Client: The target is a response regulator from Mucilaginibacter, possibly just one domain of it: MKRILLISTDATVQELLCANSSLLNAEVEVNECTQDLLQKIKQHKPDVLVIDFILNDENGGGLCHQVKSDPQLRDLPIVLLSEYTTIDRIATKFGCDAIVNKPTDVQHLAAAIINLLQPHHAH

The starting binder is a nanobody: QVQLQESGGGLVQAGGSLRLSCKASGITSSILLTTWYRQAPGKERELVALIFDDGSTITVDSVKGRFTISRDNVQNTVYLEMNNLKPEDTAVYYCNAWDLARTANYWGQGTQVTVSS

Co-folded model of the target and the binder:
């Protein structure tokens, strides 16, 4: 069973992923706090990270860059969630593997996650 | 490193205007984005507006049309122009800079904005 770590305070996205965890064949863990995030990721070893760009005390693009800069985590697939298409232009600077724009539905979000969980993207 | 100094806060009547400034000093060449946050008493900090190194901007819906973020690259200063202020805009406003090369956030100490009815 795959493990999804969601970093978001957006209740709609949390509900969308948690209510559809069986469709994803995945266990969903929600985290709203970014303190010690790299240490938490290394300990929990998720298969995919889903990060909201808007967080209370940090931007999710910066967190994505931080994760990808860590040699132990650089291959961890990351979906960046944003309600601002402006982010799409600079996604490569953050290093995320996919962007899903909000508002979204289960089809689009699941497709992005499932694509990254395929064996050739999981490494 | 980068140091940020906010200024321009104060007391204003509802409907009034303020312009906040966030002056950056130090090595600023790798700052990718600068963000204004605000925190009202007893509430979580929330994003208000941001500006990228290429000049593109994002403003959240709750202040869209009233607040404008801009930058003066000569002065290394990011502005938040706040118009038609409301009591719910009362908060400490913080400036944040994200430095790509250092993979780090830098924060100012904040400036108080108080909107009286």
């Amino acid at each position: 069973m795959k493990r999804i770590l969601l970093i978001s305070t957006d209740a709609t996205v949390q509900e969308l992923l948690c209510a559809n965890s069986s469709l994803l064949n995945a266990e969903v863990e929600v985290n709203e706090c970014t303190q010690d995030l790299l240490q938490k990721i290394k300990q929990h070893k998720p298969d995919v990270l889903v990060i909201d760009f808007i967080l209370n005390d940090e931007n999710g693009g910066g967190l994505c860059h931080q994760v990808k800069s860590d040699p132990q985590l650089r291959d961890l697939p990351i979906v960046l969630l944003s309600e601002y298409t402006t982010i799409d232009r600079i996604a490569t600077k953050f290093g995320c593997d996919a962007i899903v724009n909000k508002p979204t539905d289960v089809q689009h979000l699941a497709a992005a996650i499932i694509n990254l969980l395929q064996p050739h993207h999981a490494h | 490193q980068v140091q940020l100094q906010e200024s321009g806060g104060g007391l204003v009547q509802a409907g009034g205007s303020l312009r906040l400034s966030c002056k950056a000093s130090g090595i600023t060449s790798s700052i990718l984005l600068t963000t204004w946050y605000r925190q009202a008493p007893g509430k979580e900090r929330e994003l208000v507006a941001l500006i990228f190194d290429d000049g593109s901007t994002i403003t959240v819906d709750s202040v869209k049309g009233r607040f404008t973020i801009s930058r003066d690259n000569v002065q290394n200063t990011v502005y938040l122009e706040m118009n038609n202020l409301k009591p719910e805009d009362t908060a400490v406003y913080y400036c944040n800079a994200w430095d790509l090369a250092r993979t780090a956030n830098y924060w100012g100490q904040g400036t108080q904005v108080t909107v009286s009815s």

Consultant: Every structure and binding effect I describe is predicted, not measured.

Client: Tell me whether the binder's Thr103→Tyr variant, numbered sequentially along the chain, gains or loses affinity for the target.

Consultant: It is predicted to lose affinity. Thr103, in CDR3, hydrogen-bonds to the target's His65 and rests against that residue and Gln66. Tyrosine yields no reliable pose, so I can only infer that its ring is too bulky beside this helix. The starting design remains the incumbent.

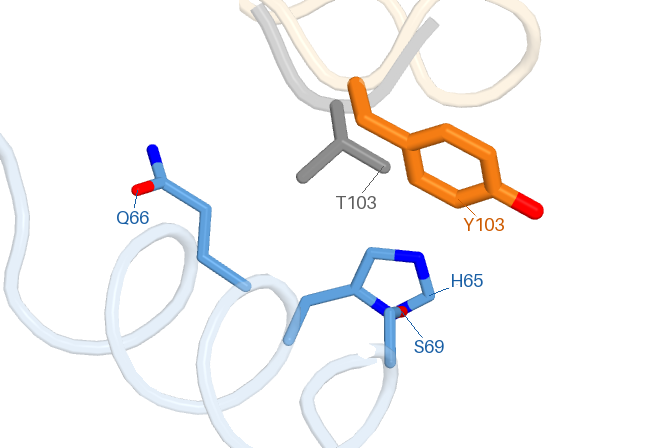
Thr103→Tyr near His65, Gln66 and Ser69, with the old side chain gray, the new one orange and target residues blue. Each close-up shows one of several predicted models, with close polar atoms joined by dashes; the text follows the consensus of the predictions, so the two can differ.

Client: Is binding impaired by Leu33→Ile?

Consultant: Not at all; it is predicted to be enhanced, and this variant becomes the incumbent. Both side chains lie against the target's Phe94 from CDR1, so the contacts don't explain the gain. Isoleucine branches closer to the backbone, which may give a better fit while staying hydrophobic.

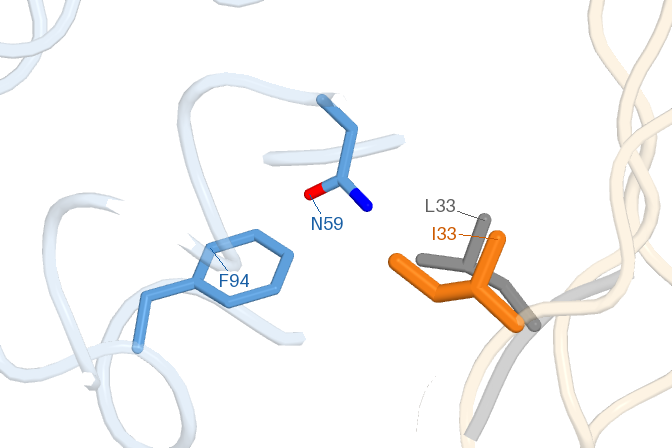
Leu33→Ile with the target's Asn59 and Phe94.

Client: If Leu32→Phe were the only difference from the incumbent, would binding remain the same?

Consultant: No, it is expected to decrease, so Leu32 stays. This CDR1 leucine nestles against the target's Lys93 and Phe94. Phenylalanine is also hydrophobic, but larger and flatter, and may fit less well. Its placement is too uncertain to say which contacts change.

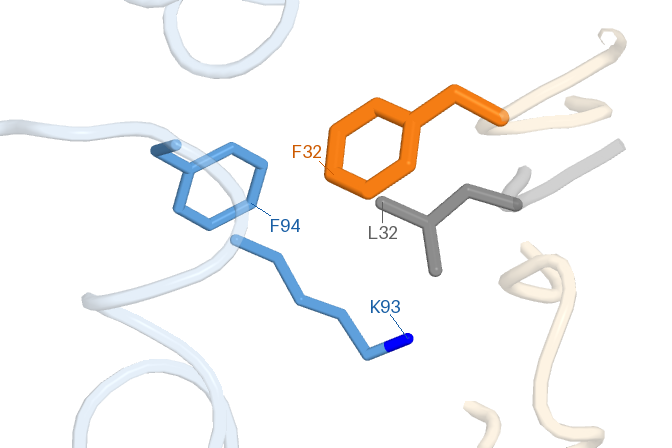
Leu32→Phe with the target's Lys93 and Phe94.

Client: Does Leu50→Val make this a better or a worse binder?

Consultant: A worse binder, by prediction, and Leu50 is kept. From CDR2, leucine reaches the ring of Phe53 in a target loop. Valine is a carbon shorter and might fall short of it, though there is no dependable model of the complex to show that.

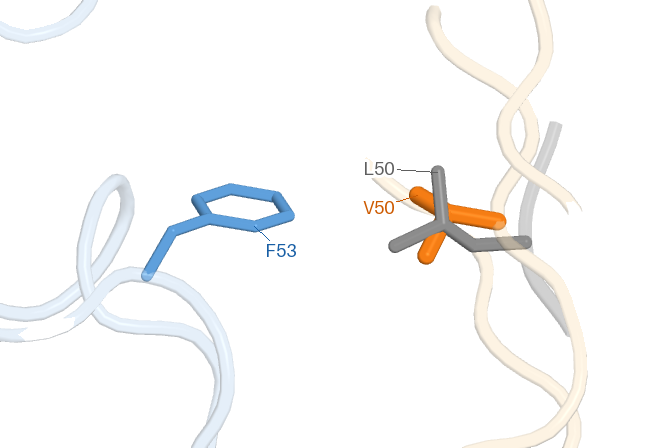
Leu50→Val with the target's Phe53.

Client: In terms of binding, is Thr103→Gln an improvement or a regression over the incumbent?

Consultant: A large predicted regression, so it is dropped. Glutamine can form hydrogen bonds, but its polar group sits farther out than the threonine hydroxyl beside the target's His65 and Gln66. The pose is unresolved; together with tyrosine, the result suggests that polarity cannot make up for excess length.

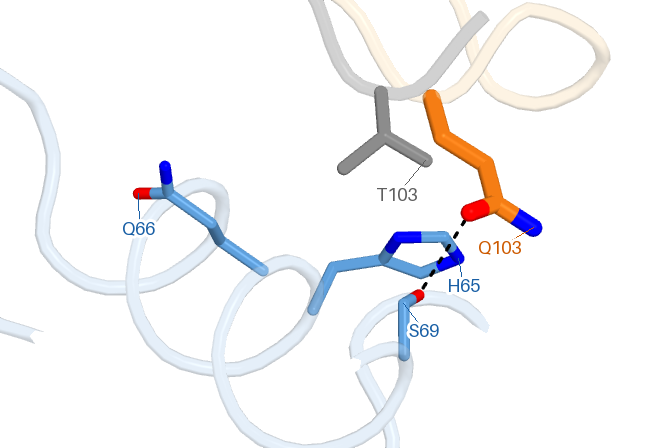
Thr103→Gln with the target's His65, Gln66 and Ser69.

Client: Does the Ser56→Glu variant gain or lose affinity?

Consultant: It loses affinity in the prediction, so Ser56 remains. In the incumbent, this CDR2 serine only grazes the target's Thr86 and Arg89. Glutamate could in principle pair with the arginine, but no trustworthy pose emerges. Perhaps it is too long, or repels the binder's nearby Asp54.

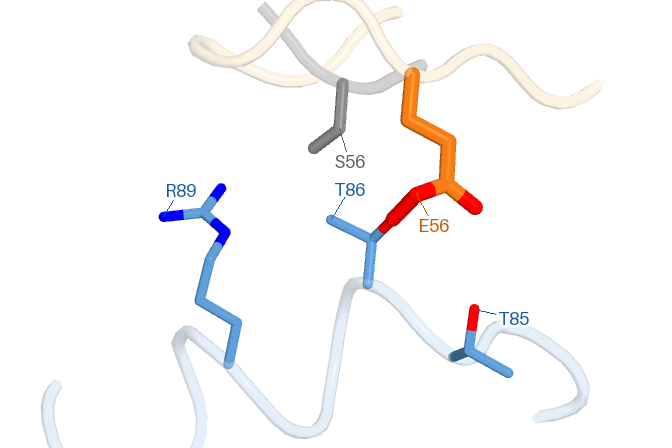
Ser56→Glu with the target's Thr85, Thr86 and Arg89.

Client: Is binding impaired by Leu32→Asp?

Consultant: Yes, it is predicted to be impaired, and the incumbent stands. Aspartate offers a charge to the target's Lys93 but gives up the nonpolar surface that leucine lays against that lysine and Phe94. That lost packing is a plausible cause, although the variant cannot be placed with confidence.

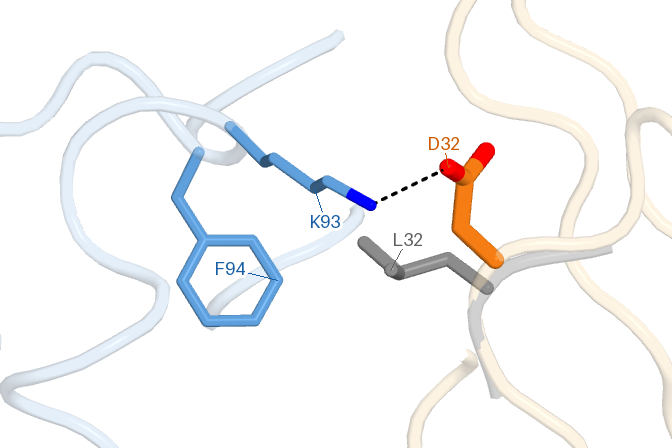
Leu32→Asp with the target's Lys93 and Phe94.

Client: With Trp98→Phe as the only change, would binding stay the same?

Consultant: No, computed binding increases, making this the new incumbent. Either CDR3 ring lies against the target's Gly62 and His65, where glycine's lack of a side chain lets a flat group approach the helix. The binder's framework Tyr37 also gains a hydrogen bond to the backbone of the target's Asn59, so the smaller ring may let the surfaces settle together.

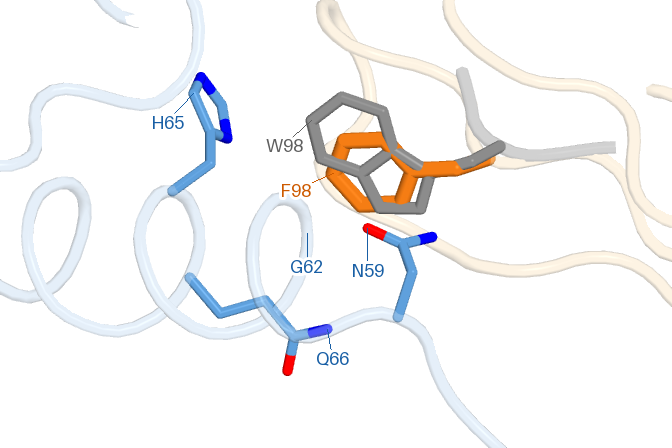
Trp98→Phe with the target's Asn59, Gly62, His65 and Gln66.

Client: On this incumbent, does Leu32→Phe give a better or a worse binder?

Consultant: A much worse one, the prediction says, so it is not adopted. Phenylalanine touches the target's Lys93 and Phe94 just as leucine does, but the binder's Phe98 loses contact with the target's His65. Accommodating the extra bulk in CDR1 may pull CDR3 out of position.

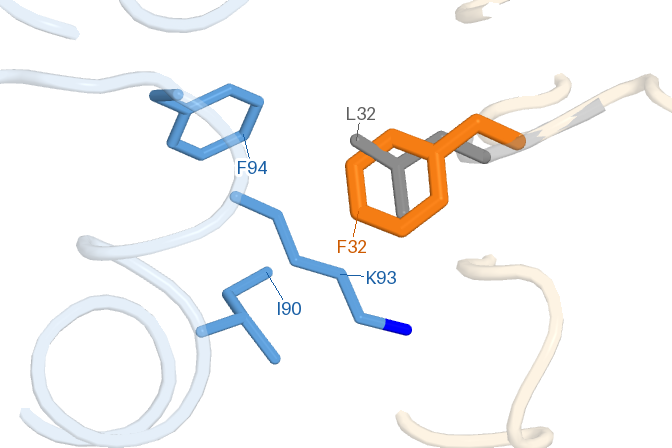
Leu32→Phe with the target's Ile90, Lys93 and Phe94.

Client: Is Ile58→Leu an improvement or a regression in binding?

Consultant: A large regression in the model, so Ile58 stays. This CDR2 isoleucine meets the target's Phe53, Tyr84 and Thr86; leucine keeps Tyr84 but trades the others for Ile54. The binder's Leu47 also loses Ile54, and its Ser56 loses a hydrogen bond to the target's Arg89. The side chains are isomers, so the position of the branch seems to matter.

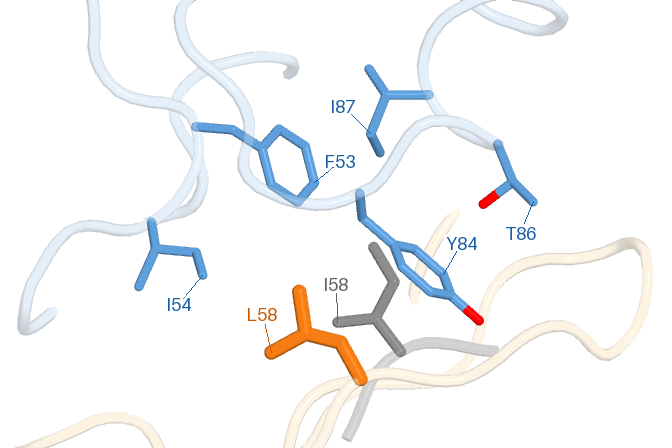
Ile58→Leu with the target's Phe53, Ile54, Tyr84 and Thr86.

Client: Tell me whether Thr103→Ser gains or loses affinity.

Consultant: It gains a great deal of predicted affinity and becomes the incumbent. In the design it replaces, threonine only rests against the target's His65 and Gln66. Serine hydrogen-bonds to His65 and makes a backbone hydrogen bond with Gln66, which the binder's Phe98 now touches too. Shedding the methyl while keeping the hydroxyl probably lets CDR3 sit closer.

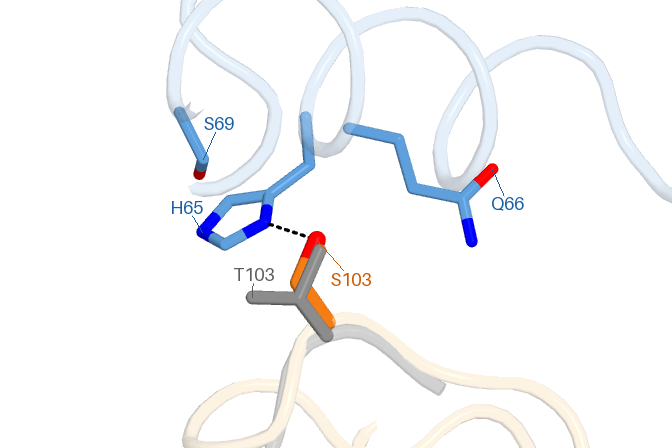
Thr103→Ser with the target's His65, Gln66 and Ser69.

Client: Does Ile58→Tyr impair binding?

Consultant: Yes, modelled binding is impaired, and Ile58 is retained. Tyrosine keeps the target's Tyr84, reaches Ile54 and hydrogen-bonds to Glu83, while the binder's Ile33 picks up the target's Phe53. But the binder's residue 58 and Phe52 both lose the target's Thr86, and its Phe98 loses Gln66. As with leucine, the new contacts seem not to repay the disturbed fit.

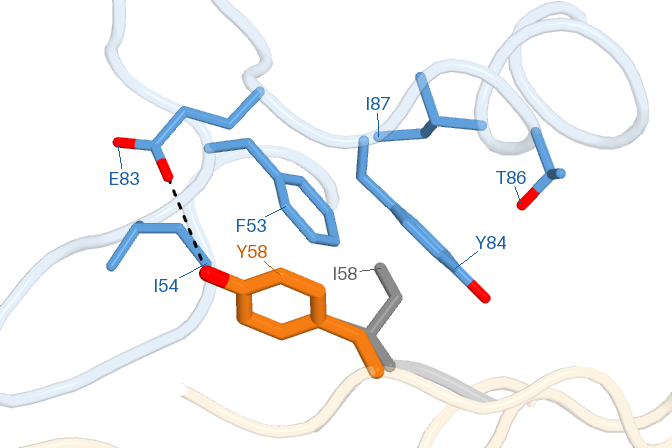
Ile58→Tyr with the target's Ile54, Glu83, Tyr84 and Thr86.

Client: With Ser103 in place, would Leu32→Phe leave binding the same?

Consultant: No, it is predicted to decrease sharply, so leucine stays. The ring adds the target's Ile90 to Lys93 and Phe94, yet the binder's Phe98 comes away from the target's Gln66. Again, the larger residue in CDR1 appears to cost CDR3 part of its hold.

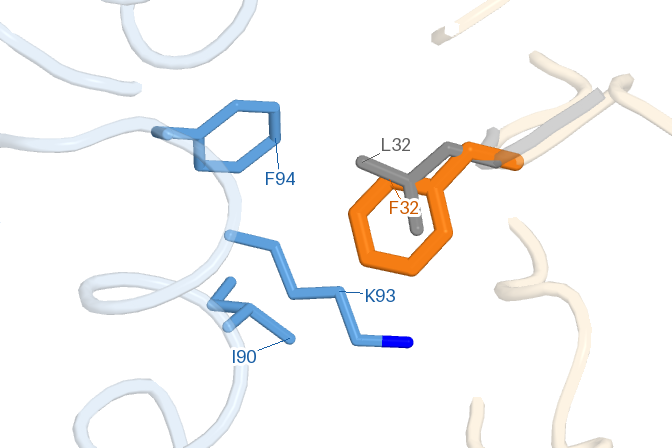
Leu32→Phe with the target's Ile90, Lys93 and Phe94.

Client: Does Ser103→Ile make a better or a worse binder?

Consultant: A far worse binder is expected, and Ser103 remains. Isoleucine touches the target's His65, Gln66 and Ser69 but forfeits serine's hydrogen bonds. The binder's Leu100 gains a backbone hydrogen bond with His65, while its Phe52, Ser56 and Phe98 lose the target's Thr86, Arg89 and Gln66, respectively. This site evidently prefers a small hydroxyl-bearing side chain.

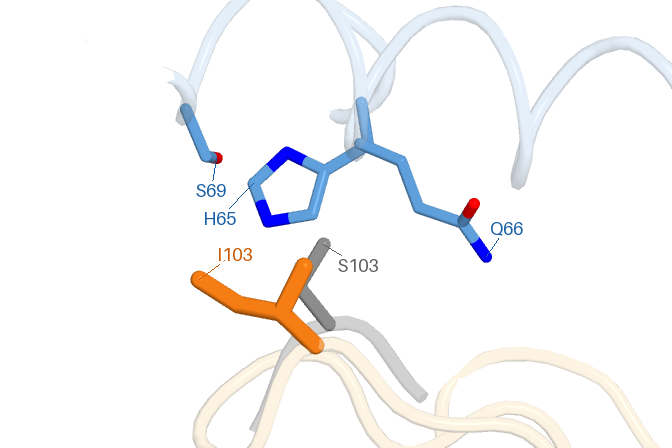
Ser103→Ile with the target's His65, Gln66 and Ser69.

Client: For binding, is Asp54→Glu an improvement or a regression?

Consultant: Neither; it is predicted to perform on par, so the incumbent keeps Asp54. Both acids form a salt bridge from CDR2 to the target's Arg89. Arginine's long, flexible side chain can presumably accommodate the extra methylene.

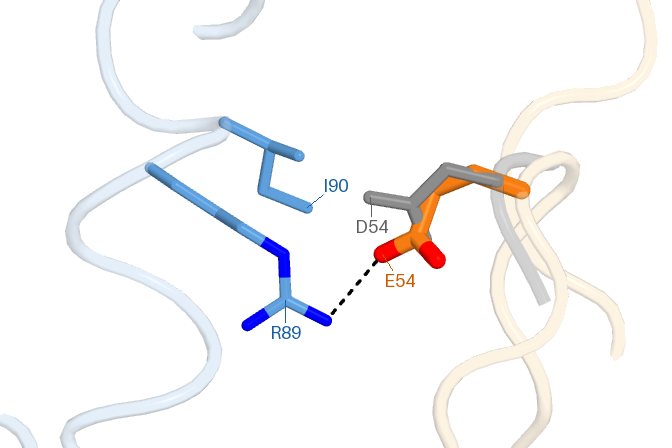
Asp54→Glu with the target's Arg89 and Ile90.

Client: Does the Phe98→Leu variant gain or lose affinity?

Consultant: It loses much of its computed affinity, so Phe98 stays. Phenylalanine covers the target's Gly62, His65 and Gln66, whereas leucine holds only Gly62. Hydrogen bonds from the binder's Ser103 and Asn105 to the target's His65 and Glu58 disappear, as does the binder's Phe52 contact with Thr86. A flat ring, which tryptophan also supplies, may brace CDR3.

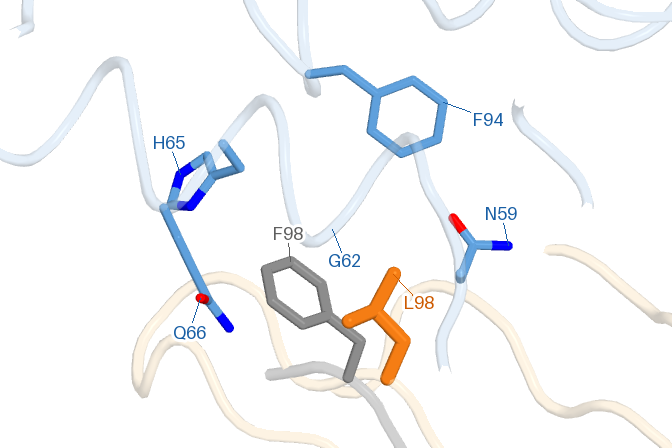
Phe98→Leu with the target's Gly62, His65 and Gln66.

Client: Is binding impaired by Thr57→Ile?

Consultant: No, it is predicted to be preserved, and without a gain Thr57 stays. Either residue merely brushes the target's Thr86 from CDR2, which probably explains the tolerance. Elsewhere, the binder's Phe52 gains the target's Ile87 while its Phe98 loses Gln66.

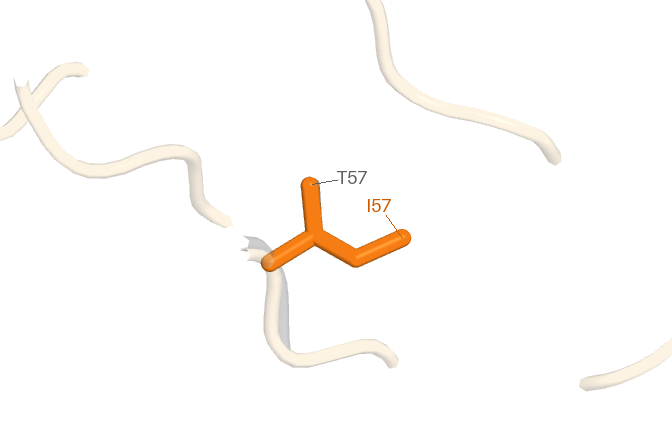
Thr57→Ile, with no target residue close enough to be drawn.

Client: Which design comes out best overall?

Consultant: The one carrying Leu33→Ile + Trp98→Phe + Thr103→Ser. It is predicted to bind far better than the start, and its interface is modelled with confidence: QVQLQESGGGLVQAGGSLRLSCKASGITSSILITTWYRQAPGKERELVALIFDDGSTITVDSVKGRFTISRDNVQNTVYLEMNNLKPEDTAVYYCNAFDLARSANYWGQGTQVTVSS

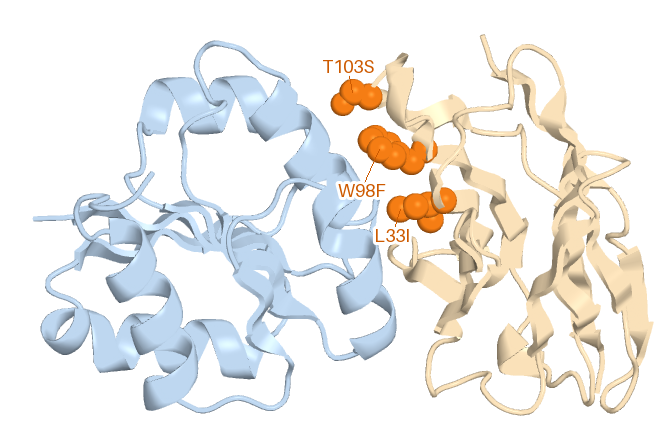
The final complex, with the target pale blue, the binder pale orange and side chains that differ from the start as orange spheres.

Client: What does this target want from a binder?

Consultant: The predictions favor closely fitted hydrophobic side chains, flanked by polar contacts. At the target's Gly62, His65 and Gln66, they favor a compact aromatic ring at binder position 98 and a small hydroxyl at 103. At the target's Lys93 and Phe94, they favor the binder's Leu32, with Ile33 also against Phe94. The binder's Leu50 suits the target's Phe53, and its Ile58 suits Tyr84 and Thr86. The target's Arg89 accepts either acid at binder position 54, with Ser56 hydrogen-bonding alongside.

Other modelled contacts are untested by substitution: the binder's Phe52 against the target's Phe53, Thr86 and Ile90, its Asp53 paired with Lys93, and its Tyr37 along the loop from Asp57 to Asn59.

On the binder, the predictions argue against anything larger than serine at 103, phenylalanine or aspartate at 32, valine at 50, glutamate at 56, leucine or tyrosine at 58, and giving up the ring at 98. A new local contact is a poor guide when it comes with lost packing elsewhere.